The target was an acetyltransferase from Halolactibacillus, or possibly one domain of it. Its site combined helical surfaces with nearby strands and loops, and the binder was a 63-residue miniprotein. All structures and binding effects described here were computed, and none were measured.

Target sequence: MERLKLVLPTPEYKAACLDYRKEFEQFNEVMHGTAGLSHVESFEAWLKDIQNSYLEEELTDDRVPATTYLAVTVDTHHLIGMVNIRHRLNDVLKTSGGHIGYSVRASERQRGYATEMLGLALKKCQSLHIPRVLVTCDQDNIASAKTIKNNHGQLDQAFMHEGTMIEHYWIDLTEEA

Starting binder: MSEEIARKISEILGFAKDGEIKEAYDRALRAYRRLKPSLTPEEKAAFLMALMYINDNYKIPPR

One side of the target's site ran from Q51 to E58, with the exposed Y54 and L55 next to the acidic E57 and E58. The rest included L8 to T10 in a loop, T67 and Y69 in a strand, H87, and the stretch from K124 to H129.

In the starting model, the binder's second helix laid L29 and Y32 against target L55 and formed salt bridges from R33 to target E57 and from K36 to target E58. Its third helix brought L48, M49, L51 and M52 to the surface around target Q51 and Y54, while K44 paired with target E58 and D56 reached target Y69 and K124. The binder's tail lay along target H129. Each variant was built on the best design so far, called the reference, and compared with it. All mutations were in the binder.

The first variant combined Y32Q, K36R and N55M, and computed binding went down sharply. Y32 had rested against target L55 and E58 and hydrogen-bonded to the latter, K36 had paired with the same glutamate, and N55 had only grazed the target. The variant could not be placed reliably, so its new contacts were unknown. Losing the broad tyrosine ring may have mattered, but the three mutations could not be separated.

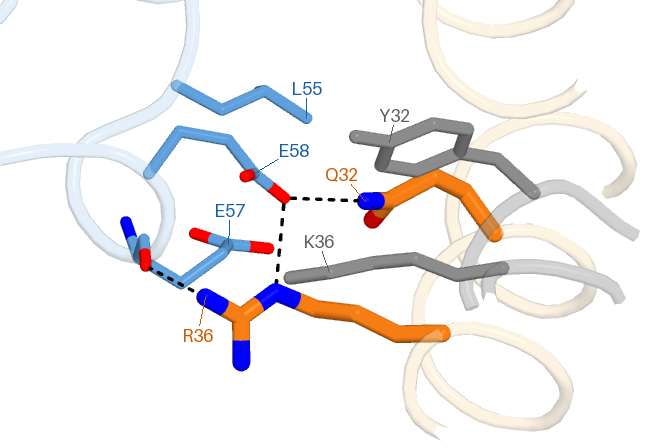
Y32Q and K36R near target L55, E57 and E58, with old side chains in gray, new ones in orange and target residues in blue. Throughout, dashed lines are the polar contacts of just the one model drawn; the description keeps to bonds found in a majority of the models.

M52A alone was predicted to diminish binding. The methionine, in the third helix, had reached across target L8, Q51 and Y54. Alanine offers only a methyl group, so it probably left that surface poorly covered, although the model gave no dependable arrangement to confirm this.

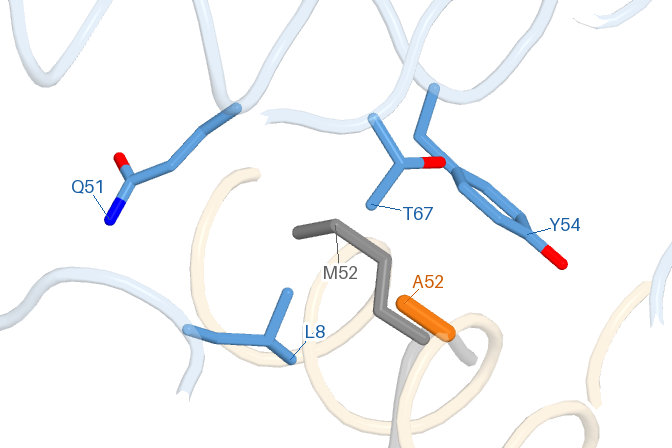
M52A with target L8, Q51, Y54 and T67.

The next variant joined M52A with N55R and D56E, and predicted binding was improved, making it the new reference. A52 kept contact with target Y54. Where N55 had hardly engaged, R55 hydrogen-bonded to the backbone of target Y54 and lay against L128. E56 gave up the aspartate's salt bridge to target K124 but kept the hydrogen bond to Y69, added one to T67 and touched L128.

Elsewhere, binder M49 gained contact with target T10 and binder N57 bonded to target K124, while binder Y25 and L51 let go of target Y54. Since M52A had been unfavorable alone, its effect seemed to depend on its neighbors. Perhaps the small residue left room for the longer arginine and glutamate to settle in.

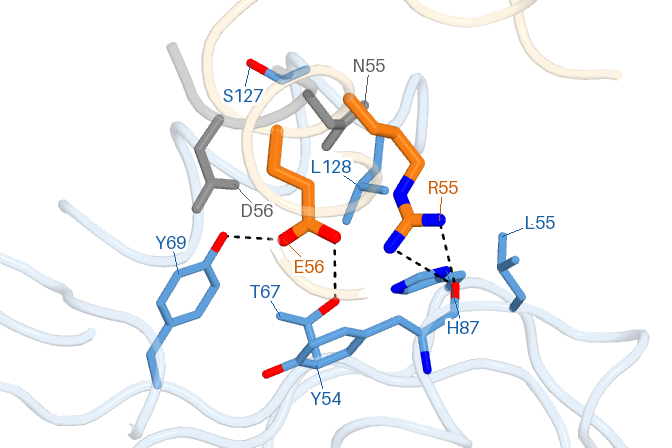
D56E and N55R among target Y54, T67, Y69, H87, S127 and L128.

R55Y was predicted to be strongly deleterious. The tyrosine still met target L128 and also touched H87, but the hydrogen bond to the Y54 backbone disappeared, and binder E56 lost its contact with target L128. A rigid ring apparently could not replace a long, flexible chain that ends in hydrogen-bond donors.

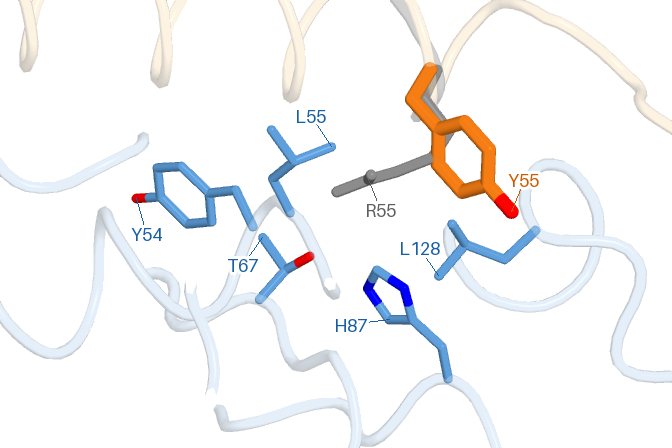
R55Y beside target Y54, H87 and L128.

With L29M, Y32N and K59P, computed binding fell a long way. Binder L29 and Y32 had both covered target L55, whereas K59, in the tail, had only brushed S127. No trustworthy complex emerged. As in the first variant, a smaller polar residue had replaced Y32, which suggested a role for the ring without isolating it.

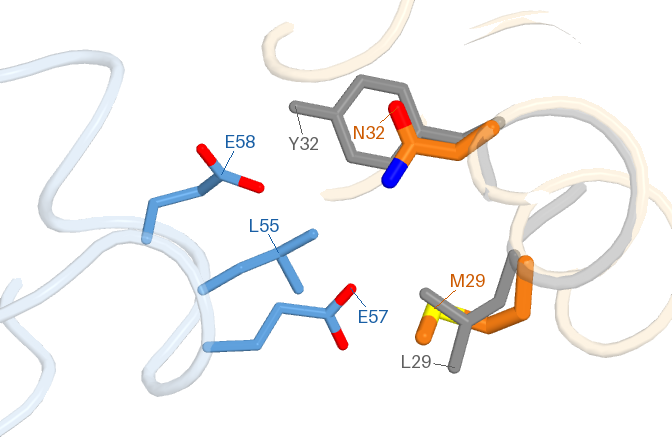
Y32N and L29M near target L55, E57 and E58, with the variant overlaid on the earlier design's pose.

The combination of R55E, K59Q and P61H was predicted to be very damaging. The tail residues K59 and P61 had made only glancing contacts, while R55 had been bonded to the target's Y54 backbone. Glutamate reverses the charge and cannot donate that hydrogen bond, making it a plausible cause, but the variant's placement was too uncertain to tell.

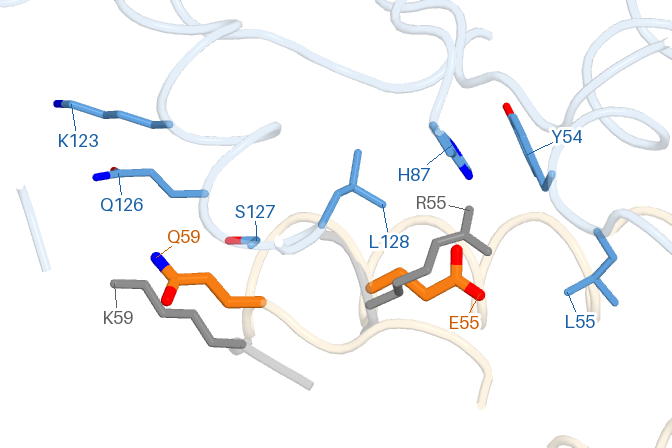
R55E and K59Q near target Y54, H87, S127 and L128, with the variant superimposed on the earlier design's pose.

F15M, in the first helix, was predicted to boost binding and was carried forward. Neither residue made steady contact with the target, so the interface did not explain the gain. An effect on how the binder's own helices fit together was one possibility.

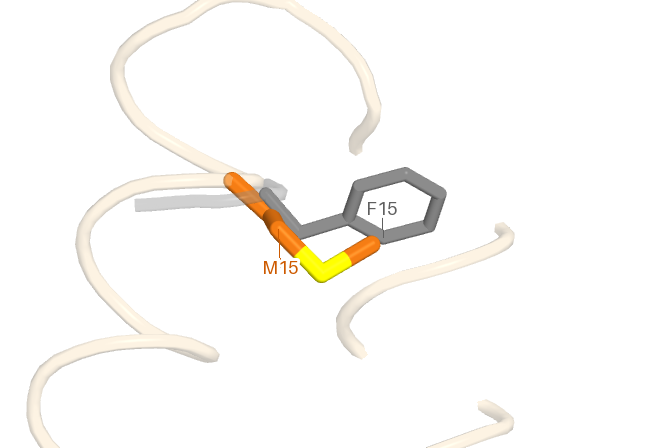
F15M, with no target residue close enough to show.

Computed binding went up with K59G, which joined the reference. The lysine had skimmed target Q126 and H129, and the glycine scarcely touched S127, so no substantial new contact accounted for the result. Glycine allows backbone angles that other residues disfavor, and it may have helped the tail turn along the target.

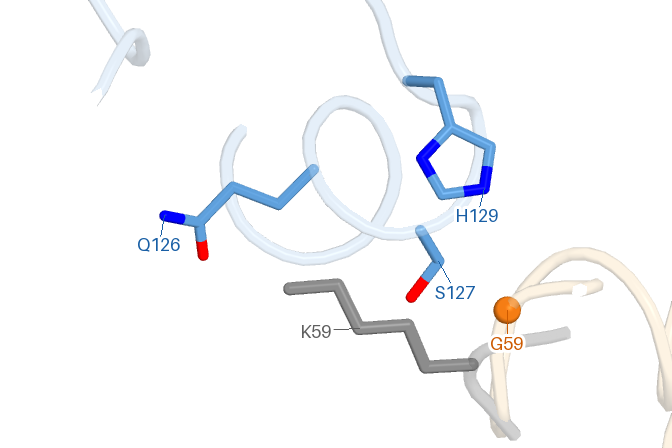
K59G next to target Q126, S127 and H129.

K44Y, M49R and L51F together were predicted to diminish binding greatly. Binder K44 had hydrogen-bonded to target N52 and paired with E58, M49 had lain against target L8 and T10, and L51 had been at the fringe of the interface. The model could not settle on a position for this variant. Removing a salt bridge and putting a charge beside a leucine could each have contributed.

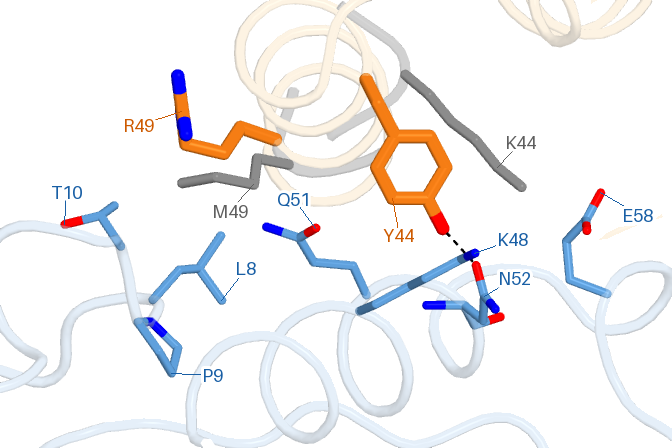
M49R and K44Y with target L8, T10, Q51, N52 and E58.

Predicted binding was much reduced by R33K, A52L and R55Q. Binder R33 had formed a salt bridge with target E57, while A52 and R55 had both engaged target Y54. Lysine preserves the charge at 33, but leucine adds bulk at 52 and glutamine shortens the reach at 55. Without a reliable model of the complex, their shares of the loss stayed unclear.

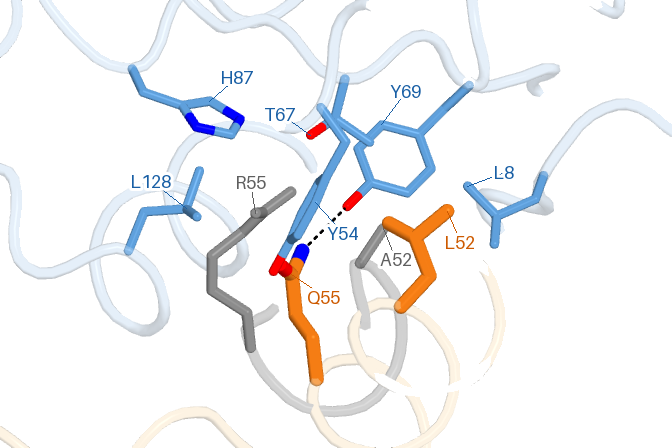
R55Q and A52L near target L8, Y54, T67, H87 and L128.

I54L, in the third helix, was predicted to be highly deleterious. Neither side chain touched the target consistently, leaving the contacts no help as an explanation. The two residues are the same size but branch differently, so the binder's internal packing may have been sensitive to shape here.

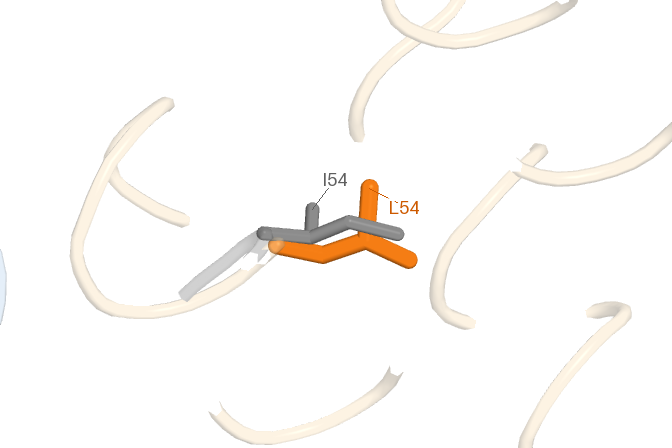
I54L, with no target residue within drawing range.

A variant carrying E20K, I21P and N57Q was predicted to be advantageous and became the reference. Positions 20 and 21, where a loop entered the second helix, stayed away from the target. Q57 only grazed target K124, to which N57 had hydrogen-bonded, and the backbone hydrogen bond to target H129 shifted from binder I60 to G59. These changes offered no clear reason for the gain. Proline often suits the start of a helix, but no single mutation could be credited.

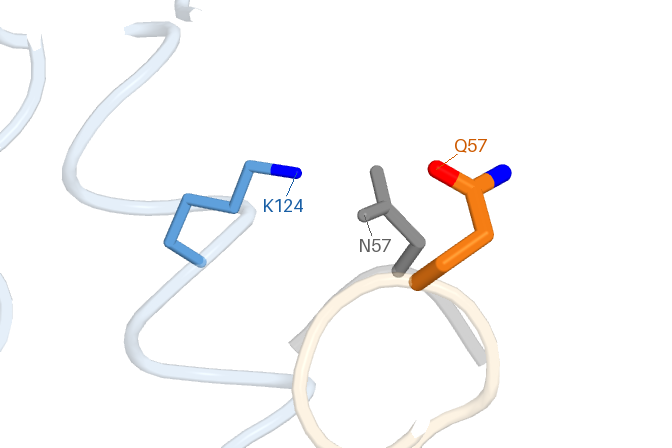
N57Q beside target K124.

G59Y sent computed binding steeply down. The tyrosine spread over target Q126, S127 and H129, but the glycine's backbone hydrogen bond to H129 was lost. The added surface apparently did not compensate for disturbing the path of the tail.

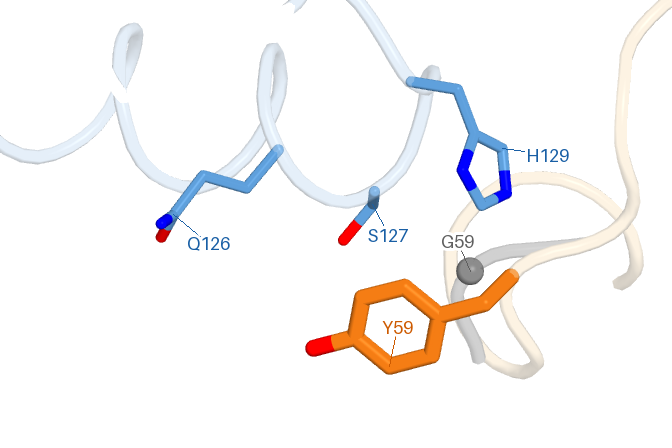
G59Y against target Q126, S127 and H129.

E56I, G59M and P61N were predicted to do considerable damage as a set. I56 still touched target T67 and L128, but it could not make the glutamate's hydrogen bonds to T67 and Y69, and the backbone bond to S127 also went. M59 kept the bond to target H129 and met S127, while N61 leaned on H129 in place of binder P62. Binder R55 lost its bond to the target's Y54 backbone, and M49 moved from target T10 to Y54. The loss of this polar network was a likely contributor.

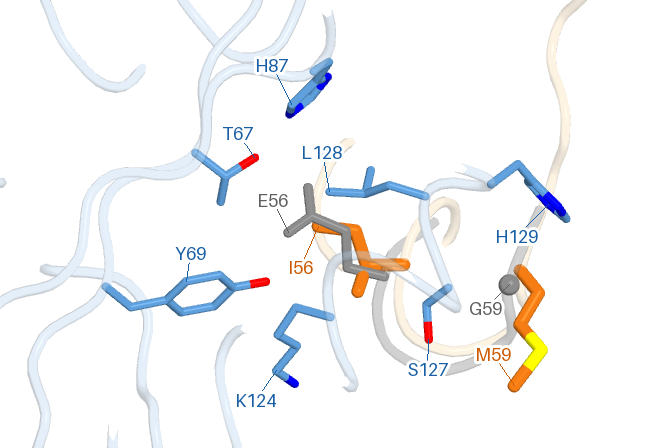
E56I and G59M with target T67, Y69, S127, L128 and H129.

M15F, A52M and R55N restored three starting residues, and predicted binding was greatly reduced. M52 again spanned target L8, Q51 and Y54, and binder Y25 and L51 returned to target Y54. N55 bonded to the backbone of target S127 instead of Y54, while binder E56 left target T67 and paired with K124. The interface had drifted toward its starting arrangement, suggesting that E56 needed suitable neighbors to reach T67.

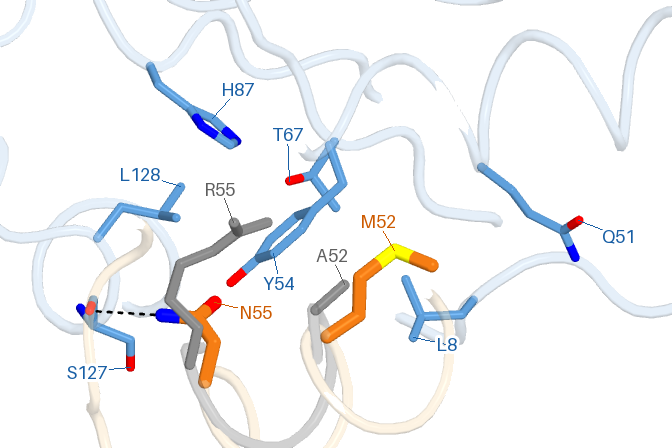
R55N and A52M among target L8, Q51, Y54, T67, S127 and L128.

For K36L, A52L and G59A, the prediction was a large drop in binding. L36 lost the salt bridge to target E58, while A59 kept the backbone bond to H129 and added contact with S127. L52 reached beyond target Y54 to L8 and T67, and binder R55 switched its hydrogen bond from the Y54 backbone to target H87. Binder K44 and E56 gained polar contacts with target N52 and K124, respectively, but R33 and M49 lost some packing. The missing charge and the extra bulk were both possible causes.

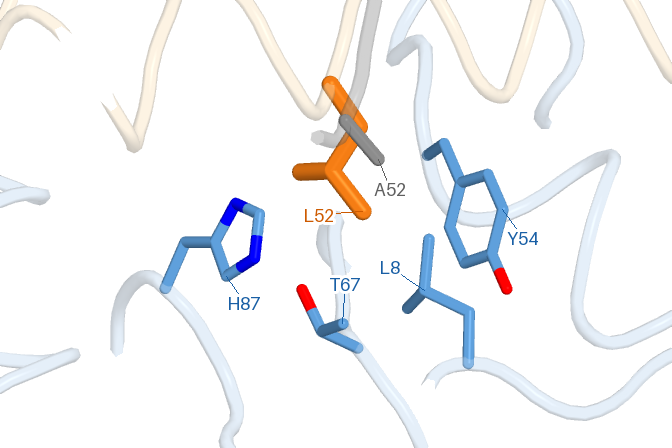
A52L with target L8, Y54, T67 and H87.

S38R, L48I and G59K were jointly predicted to be severely deleterious. Position 38 stayed clear of the target, and I48 kept target L55 but traded Q51 for Y54. K59 retained the bond to target H129 and touched S127. Binder E56 again left target T67 and paired with K124, and M49 lost target T10. The result agreed with the earlier preference for glycine over lysine at 59, though the other mutations may have added to it.

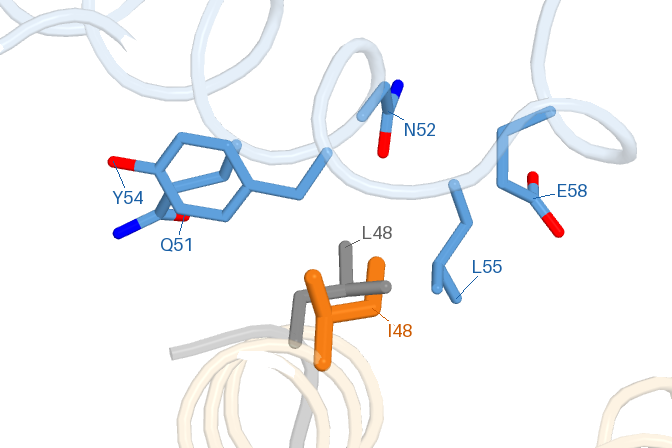
L48I near target Q51, Y54, L55 and E58.

K36R alone was predicted to be neutral, and the reference kept its lysine. Arginine maintained the salt bridge to target E58 and lay more closely against it, while binder K44 gained a hydrogen bond to target N52. Either positive side chain seemed to serve, which hinted that the first variant's loss came from Y32Q or N55M, albeit in a different background.

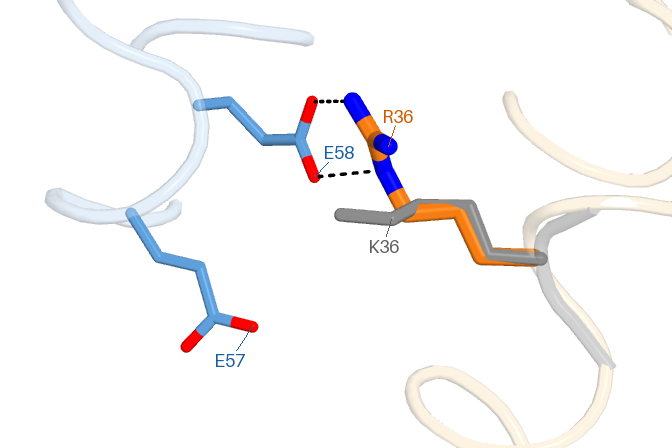
K36R beside target E57 and E58.

The best design overall carried F15M, E20K, I21P, M52A, N55R, D56E, N57Q and K59G. Its predicted binding was far better than that of the start, and its interface was modelled with confidence.

Final binder: MSEEIARKISEILGMAKDGKPKEAYDRALRAYRRLKPSLTPEEKAAFLMALAYIREQYGIPPR

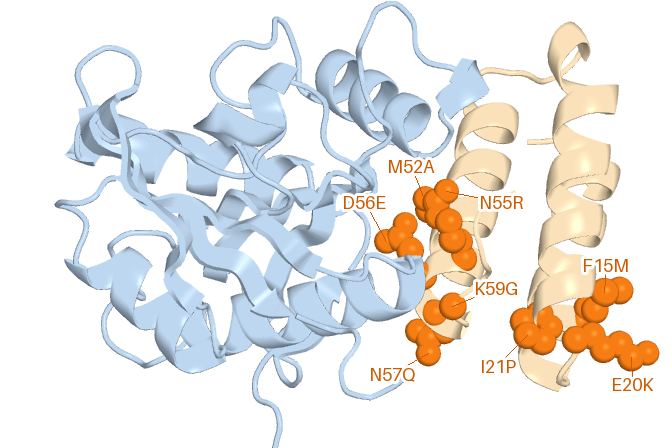
The final complex, with the target in pale blue, the binder in pale orange and side chains that differ from the start as orange spheres.

For this target, the predictions favored nonpolar cover for target L55 from binder L29, Y32 and L48, with M49 against target L8, T10 and Q51. They also favored positive residues facing target E57 and E58: arginine at 33, lysine at 44, and lysine or arginine at 36. Apart from K36R, changes at these positions came only in combinations, so their individual importance remained uncertain.

In the third helix, the models preferred A52, R55 and E56 as a group: a small residue against target Y54, a long hydrogen-bond donor reaching its backbone, and a long acceptor reaching target T67 and Y69. In the tail they favored glycine at 59, with its backbone bonded to target H129 and binder P62 alongside. Away from the interface, methionine at 15 and isoleucine at 54 were preferred. The predictions argued against shrinking position 52 on its own, replacing R55 or giving position 59 a large side chain, even where the substitution added contact with the target.